# Editing a minibinder against a bacterial copper chaperone

The target was a bacterial copper chaperone, a protein that ferries copper ions within the cell.

Target sequence: MTTTVLHVAGMSCQNCVKHVTEALRDVQGVDSVEVSLAGASATLQSAGPLSGDALRAAVEEAGYSITA

The starting design was a helical minibinder of 93 residues.

Starting sequence: SEEAEAAAAAAGGATLAEYRFIRRVARLSIRRIRRLLRRFGERDPELGAALRDLLRQVRRPLREGAPANELFDTAVAYIRESRRLRERIERLQ

A model of the two together, with the target as the first chain:
Amino acid sequence: MTTTVLHVAGMSCQNCVKHVTEALRDVQGVDSVEVSLAGASATLQSAGPLSGDALRAAVEEAGYSITA
Amino acid sequence: SEEAEAAAAAAGGATLAEYRFIRRVARLSIRRIRRLLRRFGERDPELGAALRDLLRQVRRPLREGAPANELFDTAVAYIRESRRLRERIERLQ
Repeated sequence: MTTTVLHVAGMSCQNCVKHVTEALRDVQGVDSVEVSLAGASATLQSAGPLSGDALRAAVEEAGYSITA
Repeated sequence: SEEAEAAAAAAGGATLAEYRFIRRVARLSIRRIRRLLRRFGERDPELGAALRDLLRQVRRPLREGAPANELFDTAVAYIRESRRLRERIERLQ
């Protein structure tokens, strides 16, 4: 069980949360996604390590960005 | 008009900025689908048909001035449908 936390810029409403959630669920190896609007973050659970490039690509393709 | 946009945003539970954002996302998705159709639509007619269906699904709410929540739902559907097509597109490249 691996926990990954992403800081996501551009989320401002629950619709954005839903959108980012689906984009991140699409990434290979992601078991679950919890998005915090207040924290501007997404917490991902996976069985193994996730590709940072794949995560960034998914978020950016949906129209958001990863900070840090 | 800005008033019409604000109404569509509010009806969908969004700010004007969020509404404009998701409309921009939809327009970018449309450009991508059209590019894929130009490149692959005749080479793989089944993929072409699926891309045309997806294009229709994304364009209709945008063209009809749908509320922001509907545009966000369409963006989610786009992600799901484009995932199913990704492997097929990669085999053609």

Nothing was measured at the bench: every structure and outcome here is a computed prediction.

The binder sat on the target mainly through helices 2 and 4. Helix 4 followed a helical stretch of the target from N15 to D26, offering the nonpolar F72, A75, V76 and I79 alongside the charged D73, R80, R83 and R86. From helix 2, E18 met the target's loop at S12 and C13, F21 lay against G63 and Y64, and R32 paired with E61. On helix 1, G12 made a backbone hydrogen bond to the target's N15.

Each step changed the working design, meaning the best one found up to then. Edited positions always belong to the binder.

## Step 1: V25->N and A75->E

V25, on helix 2, grazed the target's H19 and A62, while A75, on helix 4, rested against H19. For predicted binding, the pair of edits was harmful, and it was dropped.

N25 brushed the target's H19, E61, A62 and G63, and E75 kept only a light touch on H19. Placing polar groups here without good partners may have been costly, but the two edits cannot be judged separately.

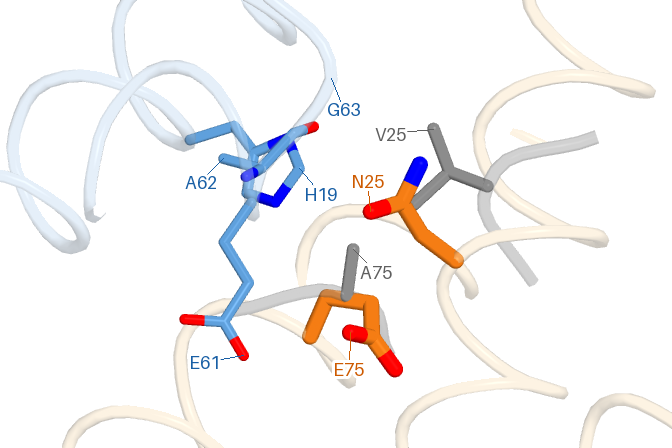
V25->N and A75->E, with old side chains in gray, new ones in orange and the target's H19, E61, A62 and G63 in blue. These views use one predicted model apiece and draw its polar contacts as dashes; the description keeps to bonds found in a majority of the models.

## Step 2: D73->N

D73, on helix 4, formed a salt bridge with the target's K18. With D73->N in place, the binder was predicted to underperform the working design.

N73 hardly reached K18. Asparagine has nearly the shape of aspartate but no charge, so the attraction to the lysine was probably what mattered.

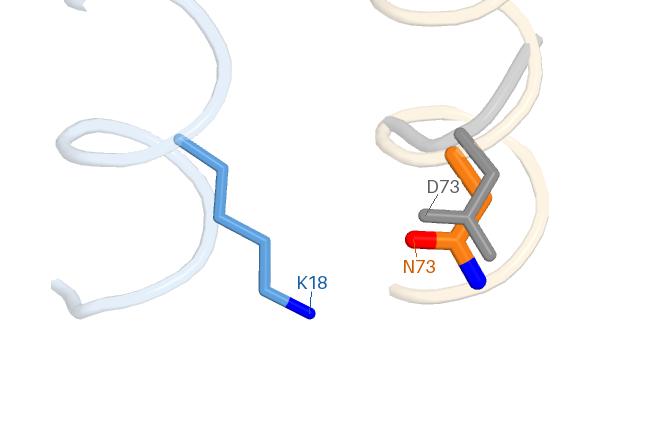
D73->N beside the target's K18.

## Step 3: E18->H

The binder's E18, on helix 2, hydrogen-bonded to the target's S12 and lay against S12 and C13. The E18->H change badly hurt predicted binding.

The variant had no reliable placement on the target, so its contacts could not be read. A rigid histidine ring may be unable to reproduce the reach and hydrogen bonding of a flexible glutamate.

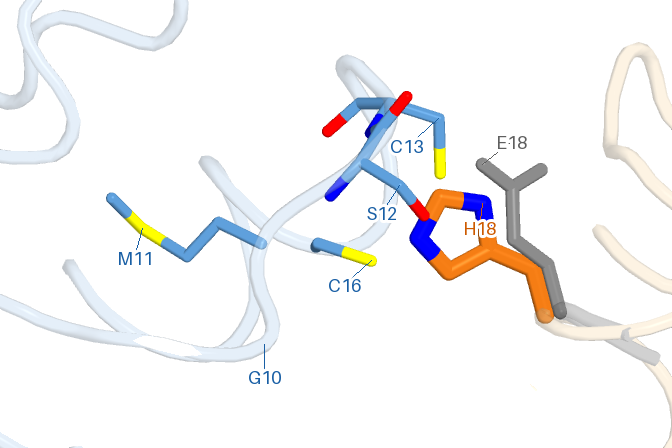
E18->H laid onto the earlier design's pose, with the target's G10, M11, S12, C13 and C16.

## Step 4: R32->Q

R32, on helix 2, made a salt bridge with the target's E61. The R32->Q complex was predicted to bind far less tightly than the working design.

No trustworthy pose emerged. Glutamine is shorter and neutral, and losing the charge pair plausibly removed an anchor for helix 2.

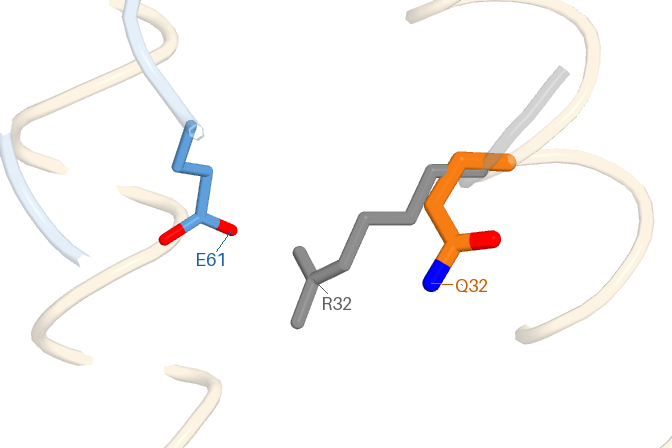
R32->Q laid onto the earlier design's pose, near the target's E61.

## Step 5: N69->L and V76->N

Both positions lie on helix 4, where N69 skimmed the target's N15 and V76 nestled against K18 and E22. The modelled interaction suffered severely.

The variant's position on the target was uncertain. Valine can cover the nonpolar stems of lysine and glutamate, a job that suits asparagine poorly, though N69->L may have shared the blame.

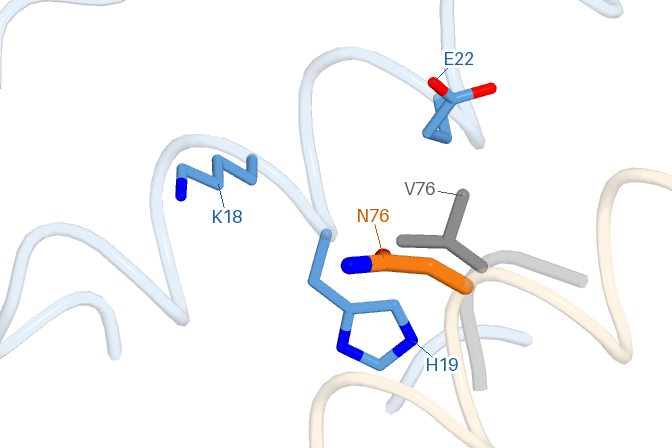
V76->N among the target's K18, H19 and E22.

## Step 6: G13->N and E18->Y

G13, in a binder loop, lightly touched the target's N15, and E18 held its hydrogen bond to S12. For predicted binding, these edits together were very harmful.

Again there was no dependable pose. As in step 3, a ring had replaced the glutamate, which suggests the target's loop favors the slim acidic side chain. Losing the flexible glycine could also have contributed.

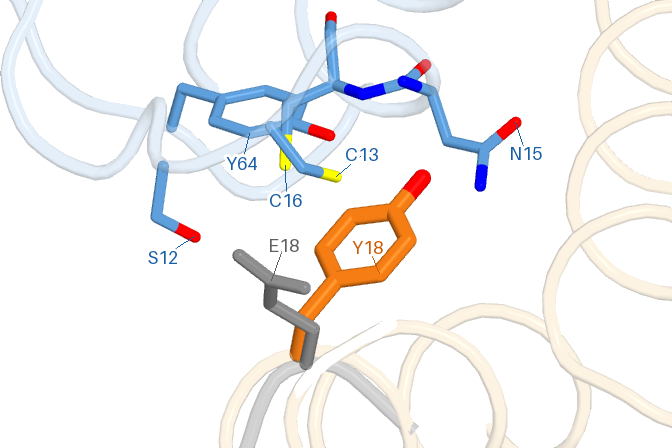
E18->Y laid onto the earlier design's pose, with the target's S12, C13, N15, C16 and Y64.

## Step 7: V76->R

This edit changed V76 alone, at its seat against the target's K18 and E22. With arginine in place, the binder fell far short of the working design in the prediction.

It could not be placed with confidence. Arginine might have paired with E22, but it is much larger than valine and brings positive charge near K18. Together with step 5, this suggested a site for a compact nonpolar residue.

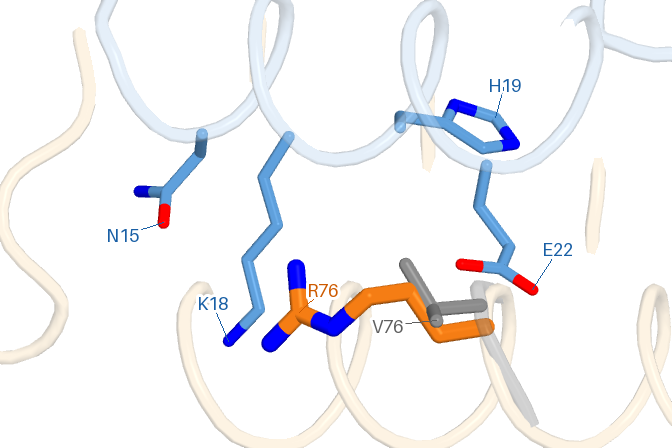
V76->R laid onto the earlier design's pose, with the target's N15, K18, H19 and E22.

## Step 8: A6->E

A6, on helix 1, had no lasting contact with the target. The A6->E change was about neutral for predicted binding and was not kept.

E6 made no lasting contact either, so the added charge was presumably too remote to matter.

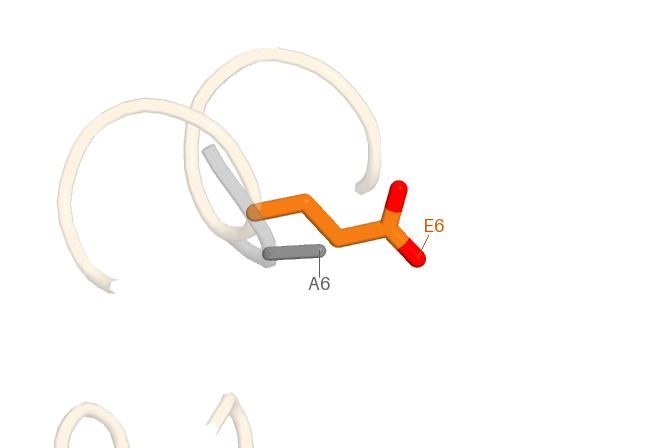
A6->E, with no target residue close enough to be drawn.

## Step 9: S82->R

S82, on helix 4, did not consistently touch the target. The S82->R complex was predicted to bind more tightly, and this variant became the working design.

R82 formed a salt bridge with the target's E61, and the binder's R86 gained a hydrogen bond to the backbone of D26. The long arginine apparently spanned a gap that serine could not, adding positive charge opposite an acidic patch.

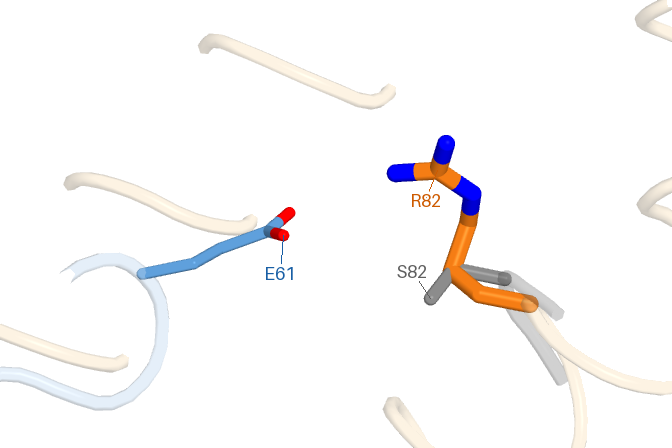
S82->R with the target's E61.

## Step 10: V25->L

In the new working design, V25 leaned on the target's H19. With leucine there, the predicted interaction suffered greatly.

L25 lay against A62 instead. Leucine branches farther from the backbone than valine and may have fitted awkwardly between H19 and A62, although the contacts alone do not explain so large a loss.

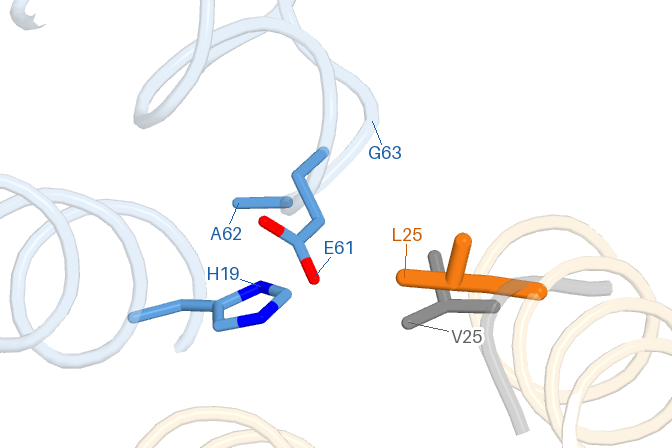
V25->L near the target's H19, E61, A62 and G63.

## Step 11: N69->D

N69 made only glancing contact with the target's N15. For predicted binding, N69->D was essentially inconsequential, and asparagine stayed.

D69 touched N15 just as lightly. The same amide-for-acid exchange had mattered in reverse at position 73, probably because a charged partner was waiting there.

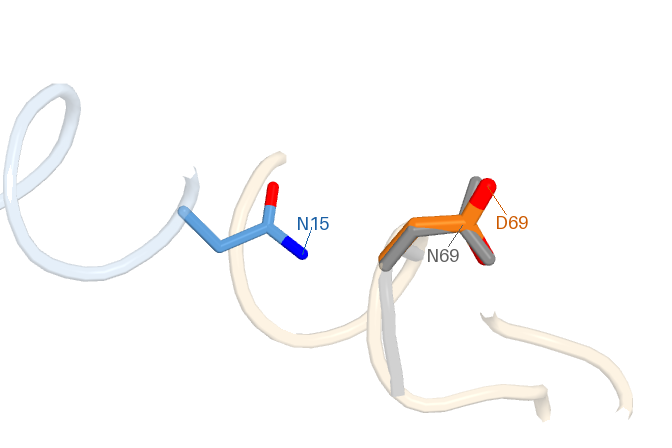
N69->D beside the target's N15.

## Step 12: F21->H

F21, on helix 2, covered the target's G63 and Y64. With F21->H in place, the binder was expected to underperform the working design.

H21 kept those contacts and added a hydrogen bond to Y64, but the binder's E18 no longer packed against S12. The new bond apparently did not repay the loss of a larger, more hydrophobic ring and the disturbance nearby.

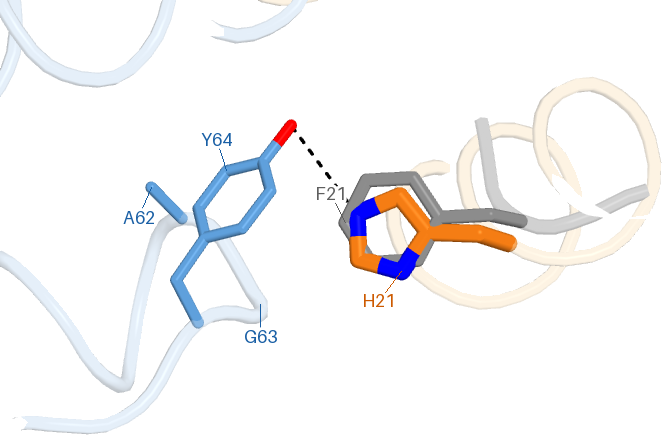
F21->H with the target's A62, G63 and Y64.

## Step 13: R80->K

R80, on helix 4, lay along the target's E22 and formed a salt bridge with it, despite the like charge of the target's R25 close by. The R80->K change hurt predicted binding.

K80 still touched E22 but lost the salt bridge, and the binder's I79 lost its packing against D26. Keeping the charge was not enough, likely because arginine's longer reach and broad tip suited the geometry.

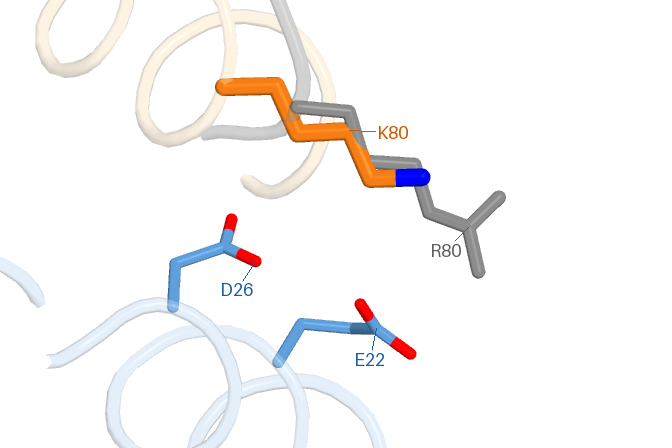
R80->K with the target's E22 and D26.

## Step 14: I79->V

I79, on helix 4, fitted against the target's E22, A23 and D26. The I79->V complex was predicted to bind much less tightly than the working design.

V79 only grazed H19, E22 and A23. Valine is just one carbon smaller, but that carbon seems to have been needed to fill the space over the target's small A23.

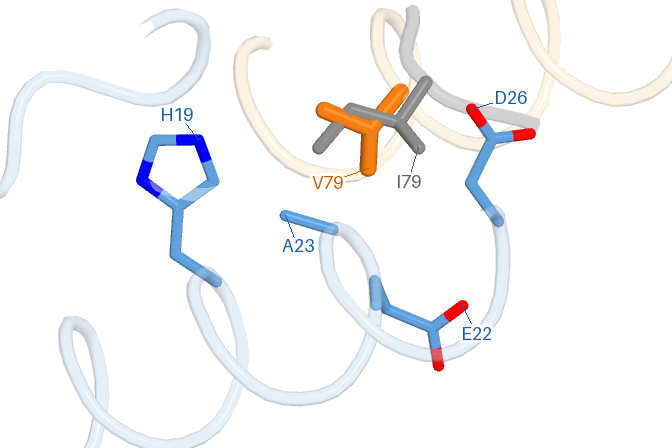
I79->V with the target's H19, E22, A23 and D26.

## Step 15: R83->Y

R83, on helix 4, formed salt bridges with the target's E22 and D26, hydrogen-bonded to the E22 backbone and lay against D26. The computed interaction suffered heavily with R83->Y.

No convincing pose remained. A neutral, rigid tyrosine probably could not replace an arginine that engaged both acids at once.

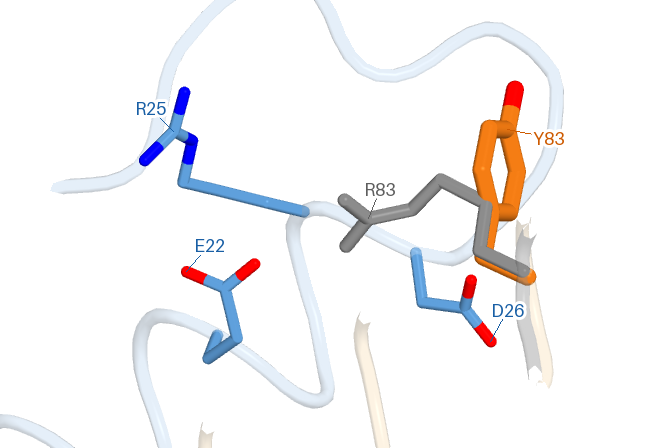
R83->Y laid onto the earlier design's pose, with the target's E22, R25 and D26.

## Step 16: A75->Q

A75 presented its methyl group to the target's H19. For predicted binding, A75->Q was beneficial, and it joined S82->R in the working design.

Q75 also rested against H19, so no new partner explained the gain. The longer side chain may have covered more of the ring. The similarly sized glutamate had barely met H19 in step 1, hinting that a neutral tip fits better, though V25->N clouded that comparison.

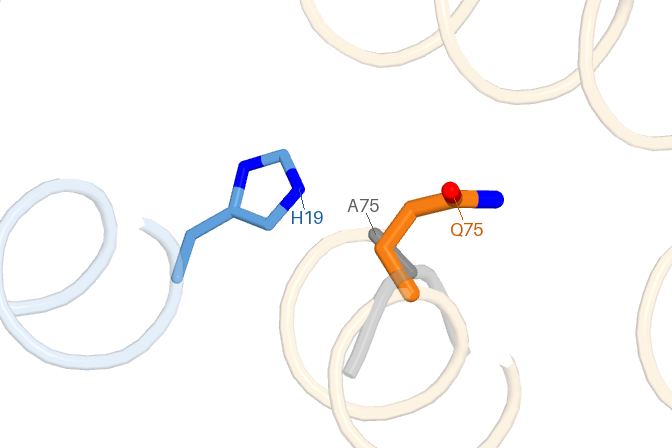
A75->Q against the target's H19.

## Step 17: T74->R

T74, on helix 4, had no persistent target contact. With T74->R in place, the binder roughly matched the working design in the prediction, and the edit was left out.

R74 found no partner, and although the binder's F72 gained contact with H19, this brought no clear benefit. An extra arginine seemingly helps only where it can reach an acid, as in step 9.

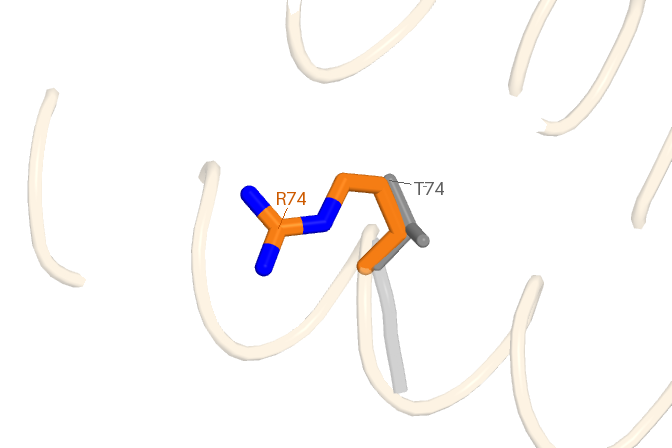
T74->R, with no target residue near enough to be shown.

## Step 18: V25->Q and F72->W

V25 now brushed the target's H19, A62 and G63, while F72, on helix 4, lay over N15 and C16. The combined change helped predicted binding, and both edits entered the working design.

Q25 settled against A62, and W72 extended the aromatic contact to H19 while keeping N15 and C16. The larger ring plausibly covered more surface, but neither edit was tested alone. L25 had also contacted A62 and fared badly, so that contact by itself is an unlikely explanation.

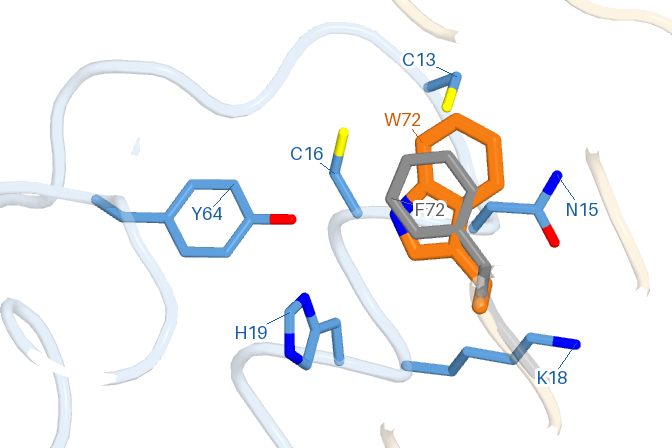
F72->W with the target's C13, N15, C16, K18, H19 and Y64.

## Step 19: V76->I

V76 still sat against the target's K18 and E22. The V76->I complex was predicted to bind less tightly than the working design, so valine stayed.

I76 touched the same residues, leaving no obvious cause in the contacts. Its extra carbon may have crowded the site, consistent with the preference for a compact nonpolar residue suggested by steps 5 and 7.

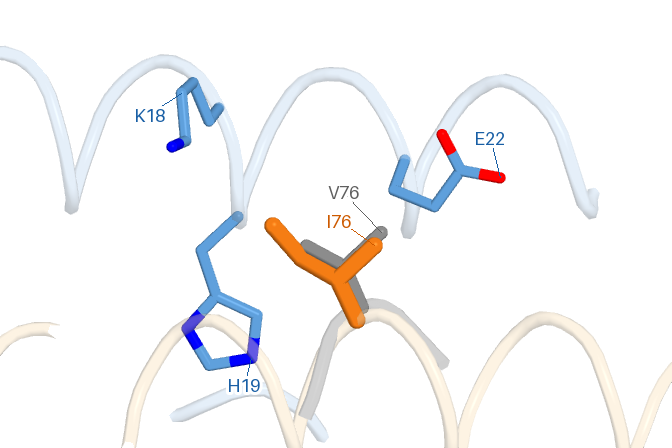
V76->I with the target's K18, H19 and E22.

## The final design

The best design overall came from step 18 and carried V25->Q, F72->W, A75->Q and S82->R. It was predicted to bind far better than the start, with a confidently modelled interface. The R82 salt bridge from step 9 was not among its steady contacts, so that residue's lasting role is uncertain.

Final sequence: SEEAEAAAAAAGGATLAEYRFIRRQARLSIRRIRRLLRRFGERDPELGAALRDLLRQVRRPLREGAPANELWDTQVAYIRERRRLRERIERLQ

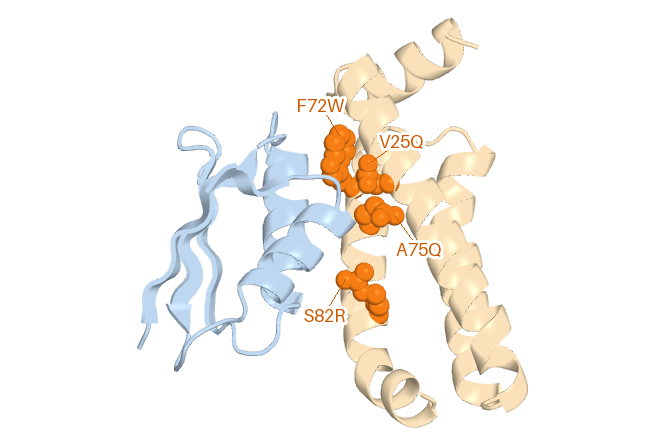
The final complex, with the target in pale blue, the binder in pale orange and side chains that differ from the start as orange spheres.

## What this target wants from a binder

The predictions favored well-placed charges. On the binder, that meant arginines at 80 and 83 facing the target's E22 and D26, arginine at 32 facing E61, and aspartate at 73 facing K18. Arginine also helped at 82, while R86 paired with D26 but was never varied. At the target's S12 loop, the binder's glutamate at 18 was preferred to a ring.

Among the charges, the predictions favored closely fitted side chains: valine at 76, isoleucine at 79, phenylalanine at 21 over the target's G63 and Y64, and glutamine at 75 against H19. Tryptophan at 72 and glutamine at 25 were favored as a pair.

The changes to avoid, by these predictions, were neutralizing a salt bridge, trading arginine for lysine at 80, shrinking 79, making 76 larger or polar, and placing histidine at 21 or leucine at 25. New charges at 6, 69 and 74, with no opposite charge to meet on the target, made little difference.